Reading a Nanobody Interface, One Replacement at a Time

F40 of the target is a greasy phenylalanine on a helix it shares with the aromatic Y36 and two acids, D37 and D41. A binder that settles here has to satisfy oil and negative charge side by side. The target is a DUF4116 domain-containing protein from Vibrio, and the binder is a nanobody, a single antibody domain that grips mainly through three loops, CDR1, CDR2 and CDR3. Every structure and every binding effect described here is computed; none has been measured.

Target sequence: MYRILPKCLLNQWHYEKLIKLNGVFLKWIPQEMKNYDLCFDALSSDGTLLKYVPNELIDKPMCYEALCRNNNARACVPDSLWDAHCERIIAKKLNGYHCSYI

Starting nanobody: QVQLVESGGGLVQAGGSLRLSCAASGYTSSINQVGWYRQAPGKERELVAGIIISRGFIYYADSVKGRFTISRDNAKNTVYLQMNSLKPEDTAVYYCAARAKGSNPFDYWGQGTQVTVSS

Computed backbone of the complex, before any changes:
Amino acid sequence: MYRILPKCLLNQWHYEKLIKLNGVFLKWIPQEMKNYDLCFDALSSDGTLLKYVPNELIDKPMCYEALCRNNNARACVPDSLWDAHCERIIAKKLNGYHCSYI
Amino acid sequence: QVQLVESGGGLVQAGGSLRLSCAASGYTSSINQVGWYRQAPGKERELVAGIIISRGFIYYADSVKGRFTISRDNAKNTVYLQMNSLKPEDTAVYYCAARAKGSNPFDYWGQGTQVTVSS
């Protein structure tokens, strides 16, 4: 019995709802269906989910959000995007300070 | 479908202030992210500041944090960049860029506005 559930029946609305329930669902969303907003929403649940974000979508705001949510996201931040701001985010969290950009 | 027009650039002495505006027209309800970028002669375009509208998430490049402030006027579909304590190294063409919800990456770019900071 072959798989008969076509992926085209799952749409952006379904993925948005899954991510709102739990960002970990990013792991199982097809790469071509991952967009900037879905990925950013997932990082708000757990910054280490950055490892499931397509490389072409990763930018500095995503890295900052990921690090603010979880210092362990450090291992997932591309070297080319690592900057002094990332260092300050890590330092704030190690000192128990709440991370905020506003 | 969306057009961005920057304004407010000019010549200012070091220590001075300027306020840049990015006015959006067209299908502006689709826009979820607005960013300011700048490019100095011979250098790569770099991030300055931005906002993810749906989250109210504001971010800055390290070199401008504390001196520049991004803000938004929903009624006018306009994003502002208040630039204080300007330095000669802030001299660049400043670009506004916008991304539609669900889109990747920035879809719309303005033509840029020159900011020149004399010493």
């Amino acid at each position: 019995m072959y798989r008969i559930l076509p992926k085209c029946l799952l749409n952006q609305w379904h993925y948005e709802k899954l991510i709102k329930l739990n960002g970990v669902f990013l792991k199982w969303i097809p790469q071509e269906m991952k967009n900037y907003d879905l990925c950013f929403d997932a990082l708000s649940s757990d910054g280490t989910l950055l490892k499931y974000v397509p490389n072409e979508l990763i930018d500095k705001p995503m890295c900052y959000e990921a690090l603010c949510r979880n210092n362990n996201a450090r291992a997932c931040v591309p070297d080319s995007l690592w900057d002094a701001h990332c260092e300050r985010i890590i330092a704030k969290k190690l000192n128990g300070y709440h991370c905020s950009y506003i | 479908q969306v057009q961005l027009v920057e304004s407010g650039g000019g010549l200012v002495q070091a220590g001075g202030s300027l306020r840049l505006s990015c006015a959006a027209s067209g299908y502006t309800s689709s826009i979820n992210q607005v960013g300011w970028y700048r490019q100095a002669p011979g250098k790569e375009r770099e991030l300055v500041a931005g906002i993810i509208i749906s989250r109210g998430f504001i971010y800055y490049a390290d070199s401008v944090k504390g001196r520049f402030t991004i803000s938004r006027d929903n009624a006018k579909n306009t994003v502002y960049l208040q630039m204080n304590s300007l330095k000669p190294e802030d001299t660049a063409v400043y670009y506004c860029a916008a991304r539609a919800k669900g889109s990747n990456p920035f879809d719309y770019w303005g033509q840029g506005t020159q900011v020149t900071v004399s010493s």

Residues are numbered straight along each chain. In the starting model, the nanobody's CDR2 covers F40: I52, R55 and F57 all pack there, and R55 also forms a salt bridge with D41. CDR3 works nearer Y36 and D37, through R99, G102 and N104. CDR1 adds N32, hydrogen-bonded to D37, and Q33, packed on Y36. Each step below replaces one or two nanobody residues in the parent, the best design so far.

Problem: The first step is S to A at position 103, in CDR3. The serine only grazes the target's Y36. What happens when its hydroxyl is removed?

Solution: Computed binding stays level, and the parent is kept. A103 lies lightly against Y36 and D37, much as the serine did. The hydroxyl had no polar partner on the target, so its loss probably costs little.

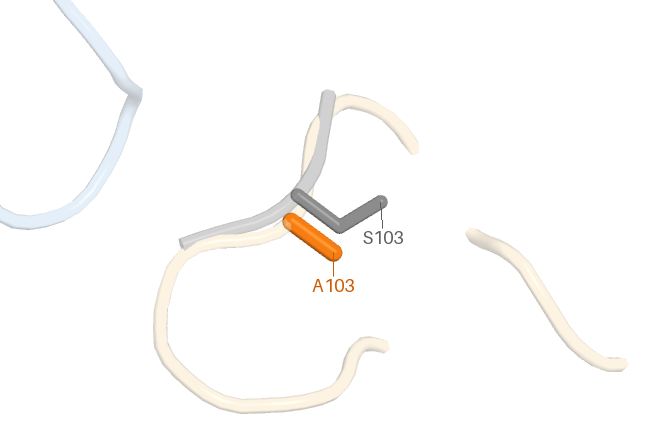
S to A at position 103, old side chain in gray and new one in orange, with no target residue close enough to be drawn. Here and below, any dashes link polar atoms that lie close in one sampled model; the text goes by what most predictions agree on, which may be fewer bonds.

Problem: The next step is F to D at position 57, in CDR2. The phenylalanine packs on F40, P61, E65 and Y101 of the target. Can a short, charged side chain take over that place?

Solution: Computed binding goes down by a large margin, and the parent stays. The model no longer finds a pose it can trust, so there are no new contacts to read. A likely reason is that aspartate brings negative charge to a largely greasy patch that also holds an acid, E65.

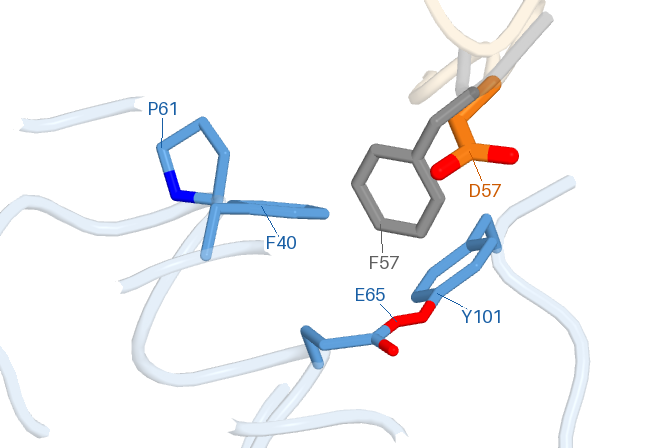
F to D at position 57, near F40, P61, E65 and Y101 of the target.

Problem: Two CDR3 residues now change together, R to G at position 99 and N to G at position 104. R99 packs on the target's Y36 and forms a salt bridge with D37. N104 packs on N35 and L57, and its side chain hydrogen-bonds to the backbone of Y36. How much of this can glycine replace?

Solution: Computed binding drops steeply, with no dependable pose, and neither replacement is kept. Glycine has no side chain to offer charge, packing or a side-chain hydrogen bond, which probably explains the fall. The pair doesn't show which loss matters more.

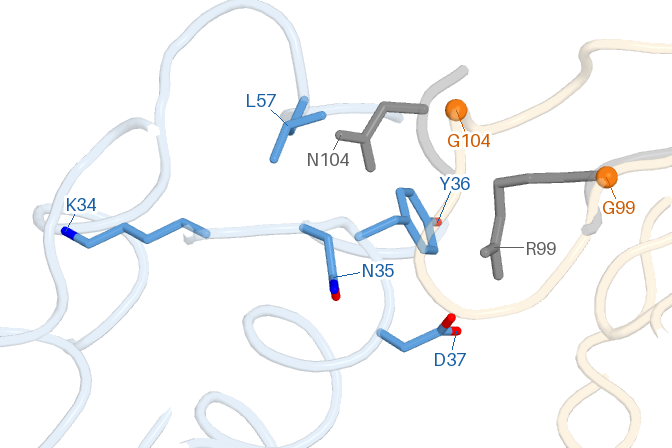
R to G at position 99 and N to G at position 104, laid onto the earlier design's pose, near K34, N35, Y36, D37 and L57 of the target.

Problem: This step joins Y to K at position 59, in CDR2, with G to L at position 102, in CDR3. Y59 packs on the target's P61. G102 uses its own backbone to hydrogen-bond to D37. Will a lysine and a larger CDR3 residue fit?

Solution: Computed binding falls far below the parent, which remains in place. The model gives no reliable placement. Leucine's bulk may disturb the loop where glycine had none, but lysine also removes an aromatic ring, and the two effects can't be separated here.

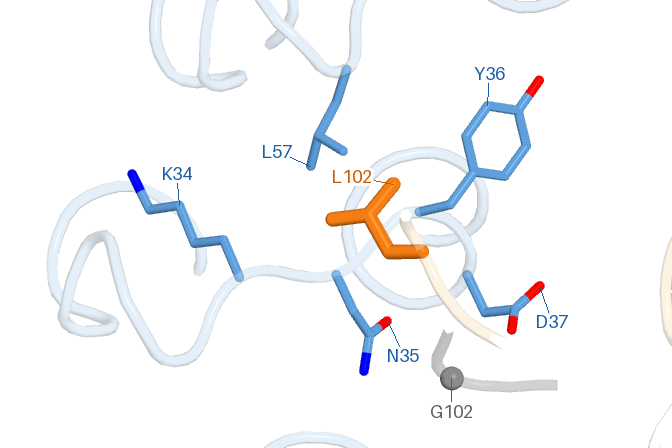
Y to K at position 59 and G to L at position 102, seen at position 102 and laid onto the earlier design's pose, near K34, N35, Y36, D37 and L57 of the target.

Problem: Consider Q to N at position 33, in CDR1, together with R to L at position 55, in CDR2. Q33 packs on the target's Y36. R55 packs on F40, forms a salt bridge with D41 and hydrogen-bonds to S44. Is leucine's grease enough beside F40?

Solution: Computed binding goes down sharply, and the parent is unchanged. No trustworthy pose emerges. Leucine could still pack, but it can't pair with the acid D41, a plausible cause. The shorter asparagine may contribute too.

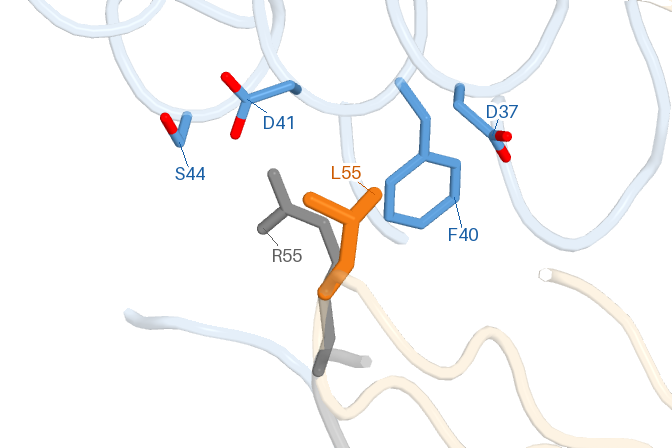
R to L at position 55, made together with Q to N at position 33, near D37, F40, D41 and S44 of the target.

Problem: The step is N to D at position 32, in CDR1. The asparagine hydrogen-bonds to the target's D37. What follows when it is exchanged for an acid of nearly the same size?

Solution: Computed binding goes up, and D32 is carried forward into a new parent. D32 now sits near D37 with the same negative charge, which would normally be unfavorable. Elsewhere, I52 gains packing on Y36 and P61, and F57 on Y64, while R55 loses its hydrogen bond to S44 and D62 its salt bridge with R88. These contacts don't clearly explain the gain.

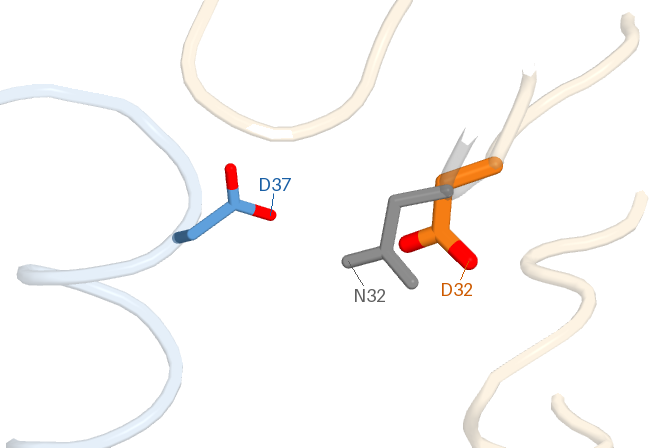
N to D at position 32, near D37 of the target.

Problem: With D32 in place, the step is I to D at position 58, in CDR2. The isoleucine only brushes the target's I102. Does it matter if this greasy residue becomes an acid?

Solution: Computed binding is essentially unchanged, so the parent keeps I58. D58 lies lightly against Y101 instead. With so little contact before or after, a small effect is unsurprising.

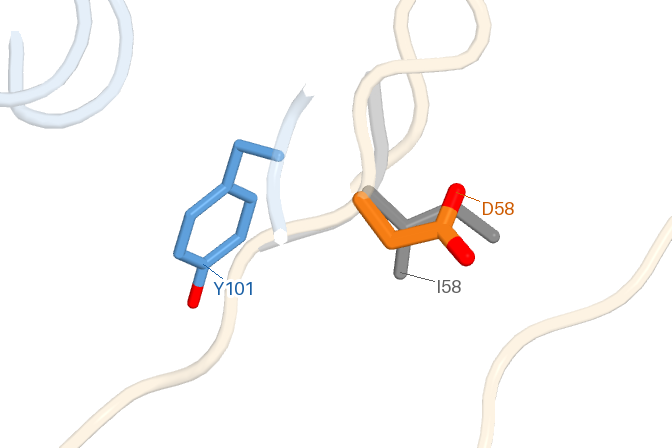
I to D at position 58, near Y101 of the target.

Problem: Now S to D at position 29, in CDR1. This serine has no steady contact with the target. Can a negative charge placed there have any influence?

Solution: Computed binding holds steady, and the parent is retained. D29 makes no steady contact either. The residue probably sits too far from the target for its charge to count for much.

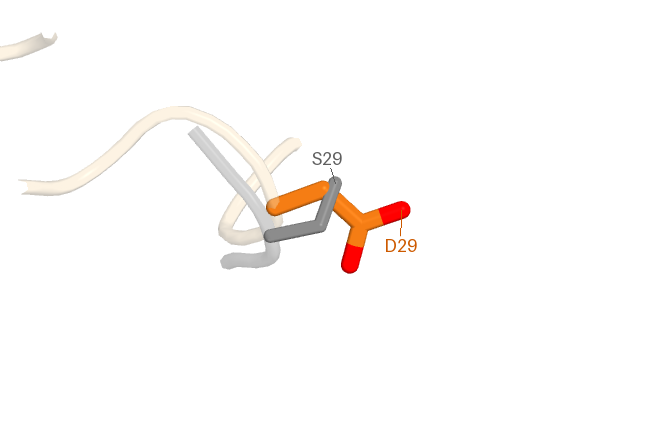
S to D at position 29, with no target residue close enough to be drawn.

Problem: This step tests position 55 alone, R to G. In the current parent, R55 packs on the target's F40 and pairs with D41. What is left when the whole side chain goes?

Solution: Computed binding falls heavily, and the parent stands. The modelling can't place the variant with confidence. Because nothing else changes, the loss belongs to position 55. Glycine offers neither the positive charge for D41 nor the length to cover F40, which is the likely reason.

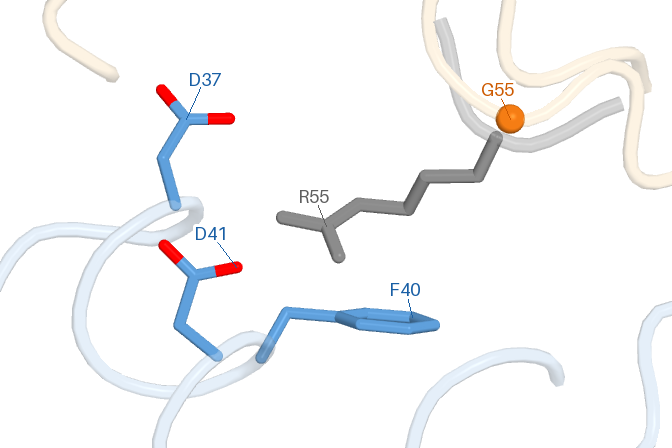
R to G at position 55, laid onto the earlier design's pose, near D37, F40 and D41 of the target.

Problem: Position 58 returns, this time with I to A. The parent's isoleucine touches I102 of the target only lightly. How does a small, still greasy side chain compare?

Solution: Computed binding drops by a wide margin, and I58 remains. No confident placement is found. Such slight contact doesn't account for so large a fall, and since aspartate was tolerated at the same position, a simple need for grease doesn't explain it.

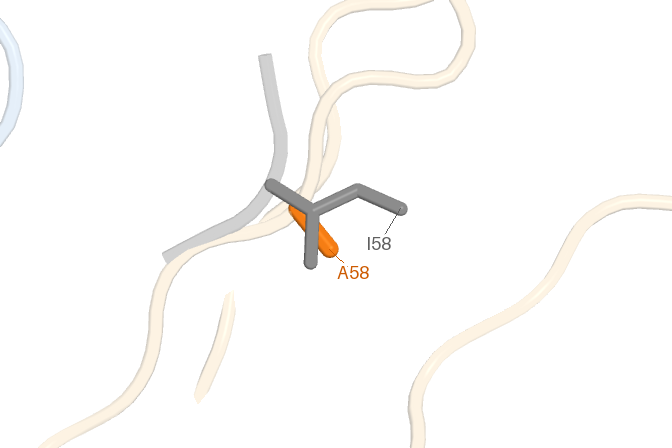
I to A at position 58, laid onto the earlier design's pose, with no target residue close enough to be drawn.

Problem: Two replacements come together, Y to R at position 59, in CDR2, and P to I at position 105, in CDR3. Y59 packs on the target's P61, while P105 packs on Y36 and L57. Will arginine and isoleucine hold these surfaces?

Solution: Computed binding is far lower, and both parent residues are kept. The variant has no pose worth reading. Arginine adds positive charge where the target offers K60 close to P61, a possible source of trouble, but the change at P105 may be equally to blame.

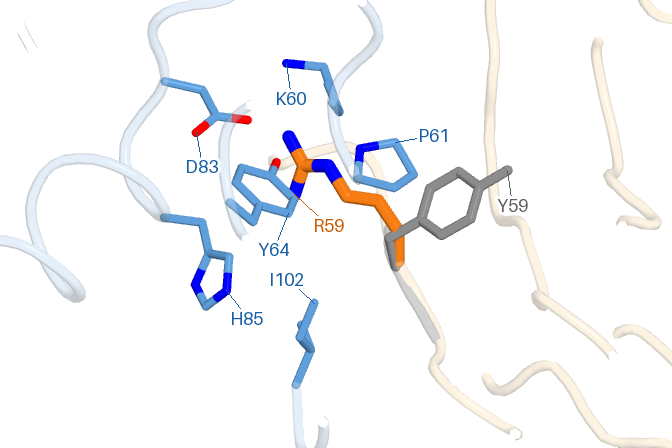
Y to R at position 59, made together with P to I at position 105 and laid onto the earlier design's pose, near K60, P61, Y64, D83, H85 and I102 of the target.

Problem: Position 103 in CDR3 is tried again, now S to V. The serine lies lightly against the target's Y36 and D37. Is there room for a bulkier, greasy side chain?

Solution: Computed binding goes down, though without a collapse, and S103 stays in the parent. V103 touches the same two residues just as lightly. Meanwhile I52 loses its packing on Y36, and D62 its packing on D83. Valine's extra bulk may shift the fit slightly; the smaller alanine caused no such loss in the starting design.

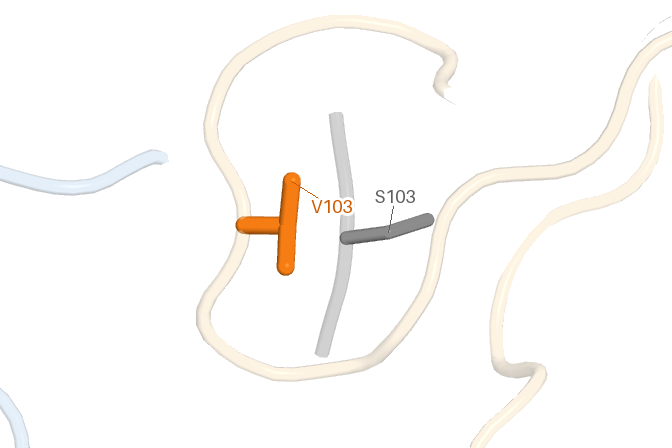
S to V at position 103, with no target residue close enough to be drawn.

Problem: Position 104 in CDR3 is now changed by itself, N to D. The asparagine packs on the target's N35 and L57, and its side chain hydrogen-bonds to the backbone of Y36. Does a near twin in size do the same work?

Solution: Computed binding falls a long way, and the parent keeps N104. The model doesn't commit to a pose. Since the two side chains are so alike in size, the added negative charge is the likeliest cause.

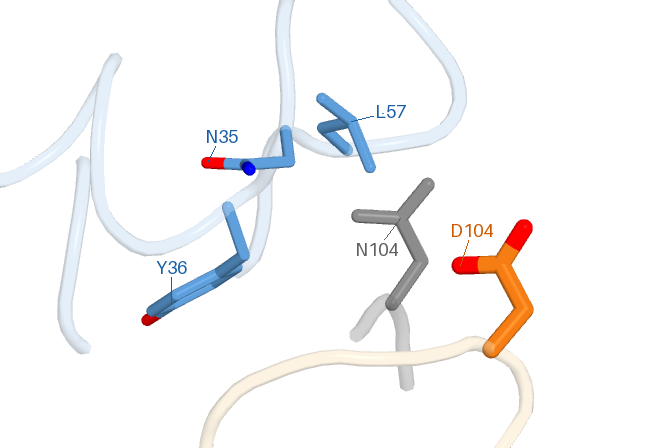
N to D at position 104, near N35, Y36 and L57 of the target.

Problem: The step combines R to Y at position 55, in CDR2, with N to L at position 104, in CDR3. R55 packs on F40 and pairs with D41; N104 packs on N35 and L57 and hydrogen-bonds to the backbone of Y36. Can an aromatic ring and a greasy chain stand in?

Solution: Computed binding is much reduced, and neither replacement goes forward. Again there is no dependable pose. Tyrosine lacks arginine's positive charge, and leucine can't make a side-chain hydrogen bond. Either loss could matter, and the pair doesn't rank them.

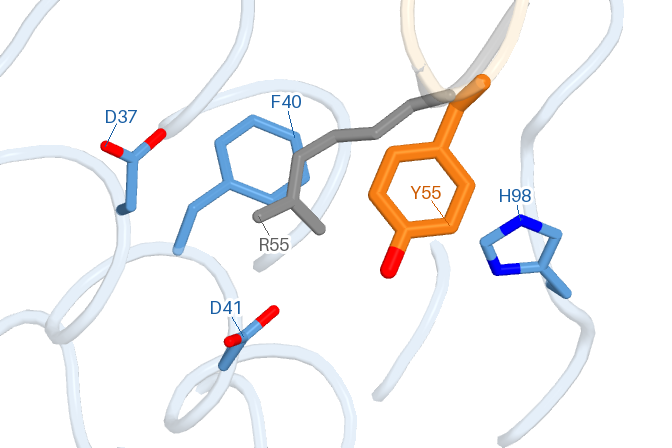
R to Y at position 55, made together with N to L at position 104 and laid onto the earlier design's pose, near D37, F40, D41 and H98 of the target.

Problem: Here the step is Q to H at position 33, in CDR1. In this parent the glutamine only skims the target's Y36 and D59. Would a ring make better use of Y36?

Solution: Computed binding goes down, and Q33 is kept. H33 does pack on Y36, and R55, F57 and D62 each gain a contact. But L47 loses its packing on K60, and I52 loses Y36 and P61. The ring's different shape may cost the neighbors more than it earns locally.

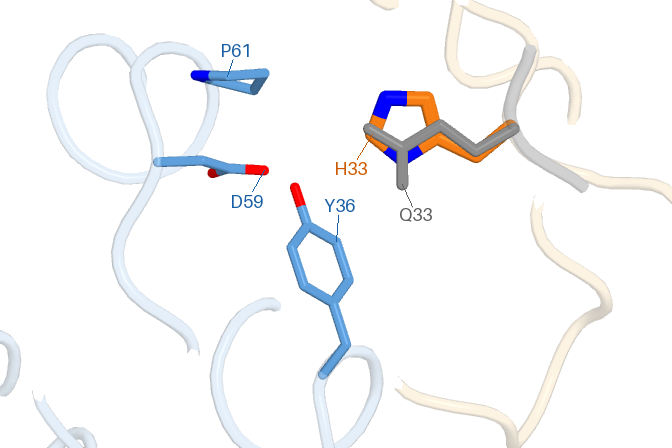
Q to H at position 33, near Y36, D59 and P61 of the target.

Problem: Two CDR2 residues change, R to K at position 55 and Y to I at position 59. R55 packs on F40 and pairs with D41, and Y59 packs on P61. Are a positive charge and a greasy side chain enough?

Solution: Computed binding sinks far below the parent, which is left as it was. No settled pose results. Lysine keeps the charge but not arginine's broad, flat end, and isoleucine lacks tyrosine's ring. Which of these matters is unresolved.

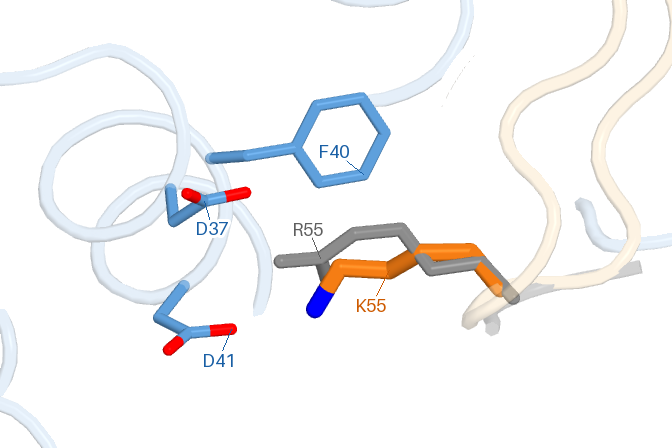
R to K at position 55, made together with Y to I at position 59 and laid onto the earlier design's pose, near D37, F40 and D41 of the target.

Problem: This step pairs F to I at position 57, in CDR2, with S to A at position 103, in CDR3. F57 now packs on F40, P61, Y64 and I102 of the target, while S103 brushes Y36 and D37. What does trading an aromatic ring for a smaller greasy chain do?

Solution: Computed binding goes up, and both replacements enter the new parent. I57 packs on F40 and Y101, A103 keeps its light touch, and I52 no longer packs on F40. Isoleucine stays greasy, which suits F40, but fewer contacts don't explain an improvement. The pair can't assign credit, though alanine alone made no difference in the starting design.

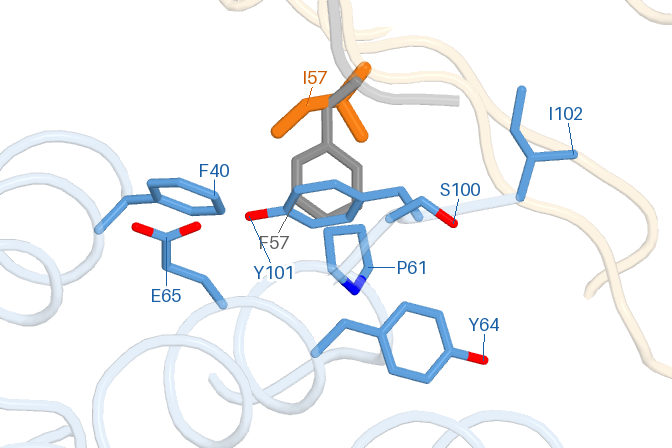
F to I at position 57, made together with S to A at position 103, near F40, P61, Y64, E65, S100, Y101 and I102 of the target.

Problem: Position 58 is revisited with I to D, now beside I57 rather than F57. The isoleucine lies lightly against the target's Y101 and I102. Does the altered setting change the result?

Solution: Computed binding goes up, and D58 is carried forward. D58 itself only grazes Y101, while Q33 regains packing on Y36. The same replacement was neutral in an earlier parent, so its value seems to depend on its surroundings. The contacts don't show how.

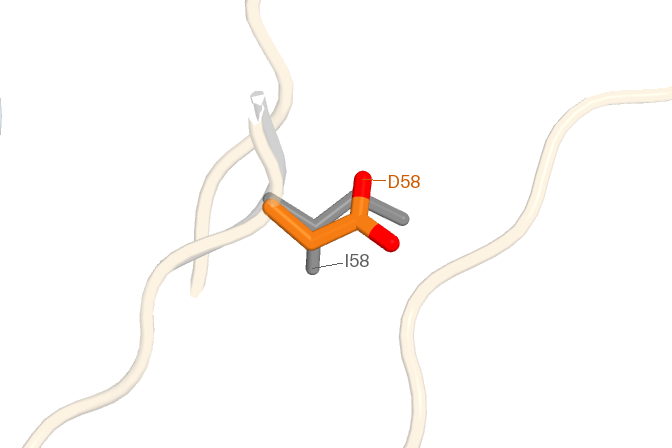
I to D at position 58, with no target residue close enough to be drawn.

This last parent is the best design overall, with computed binding far above the start. It differs from the starting nanobody by D32, I57, D58 and A103.

Final nanobody: QVQLVESGGGLVQAGGSLRLSCAASGYTSSIDQVGWYRQAPGKERELVAGIIISRGIDYYADSVKGRFTISRDNAKNTVYLQMNSLKPEDTAVYYCAARAKGANPFDYWGQGTQVTVSS

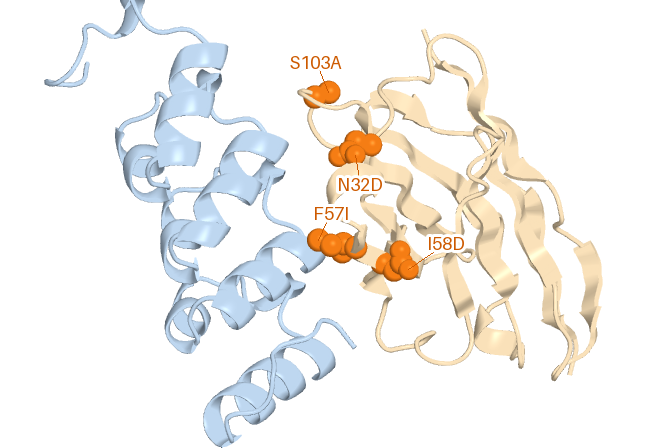
The whole final complex, target in pale blue and nanobody in pale orange, with the side chains that differ from the start as orange spheres.

What does this target want from a binder? The predictions favor a positive, far-reaching side chain at position 55, where arginine covers F40 and pairs with D41. Glycine alone fails there; lysine, leucine and tyrosine fail only in company, so they are weaker evidence. Position 57 favors a greasy side chain against F40: isoleucine appears in an improved pair, while aspartate fails badly. At 104, a neutral, polar asparagine is favored, and a negative charge is best avoided.

Position 103 favors something small, with serine and alanine level in the one direct comparison and valine worse. Position 33 favors glutamine over histidine. Aspartate is favored at 32 and, beside I57, at 58, but the contacts explain neither, and alanine at 58 is best avoided. Position 29 seems indifferent to a charge.

R99, G102 and P105 keep their contacts with Y36 or D37 in the final model, and Y59 keeps P61. Keeping all four is the cautious choice, although each was changed only alongside another residue, so its own importance remains unproven.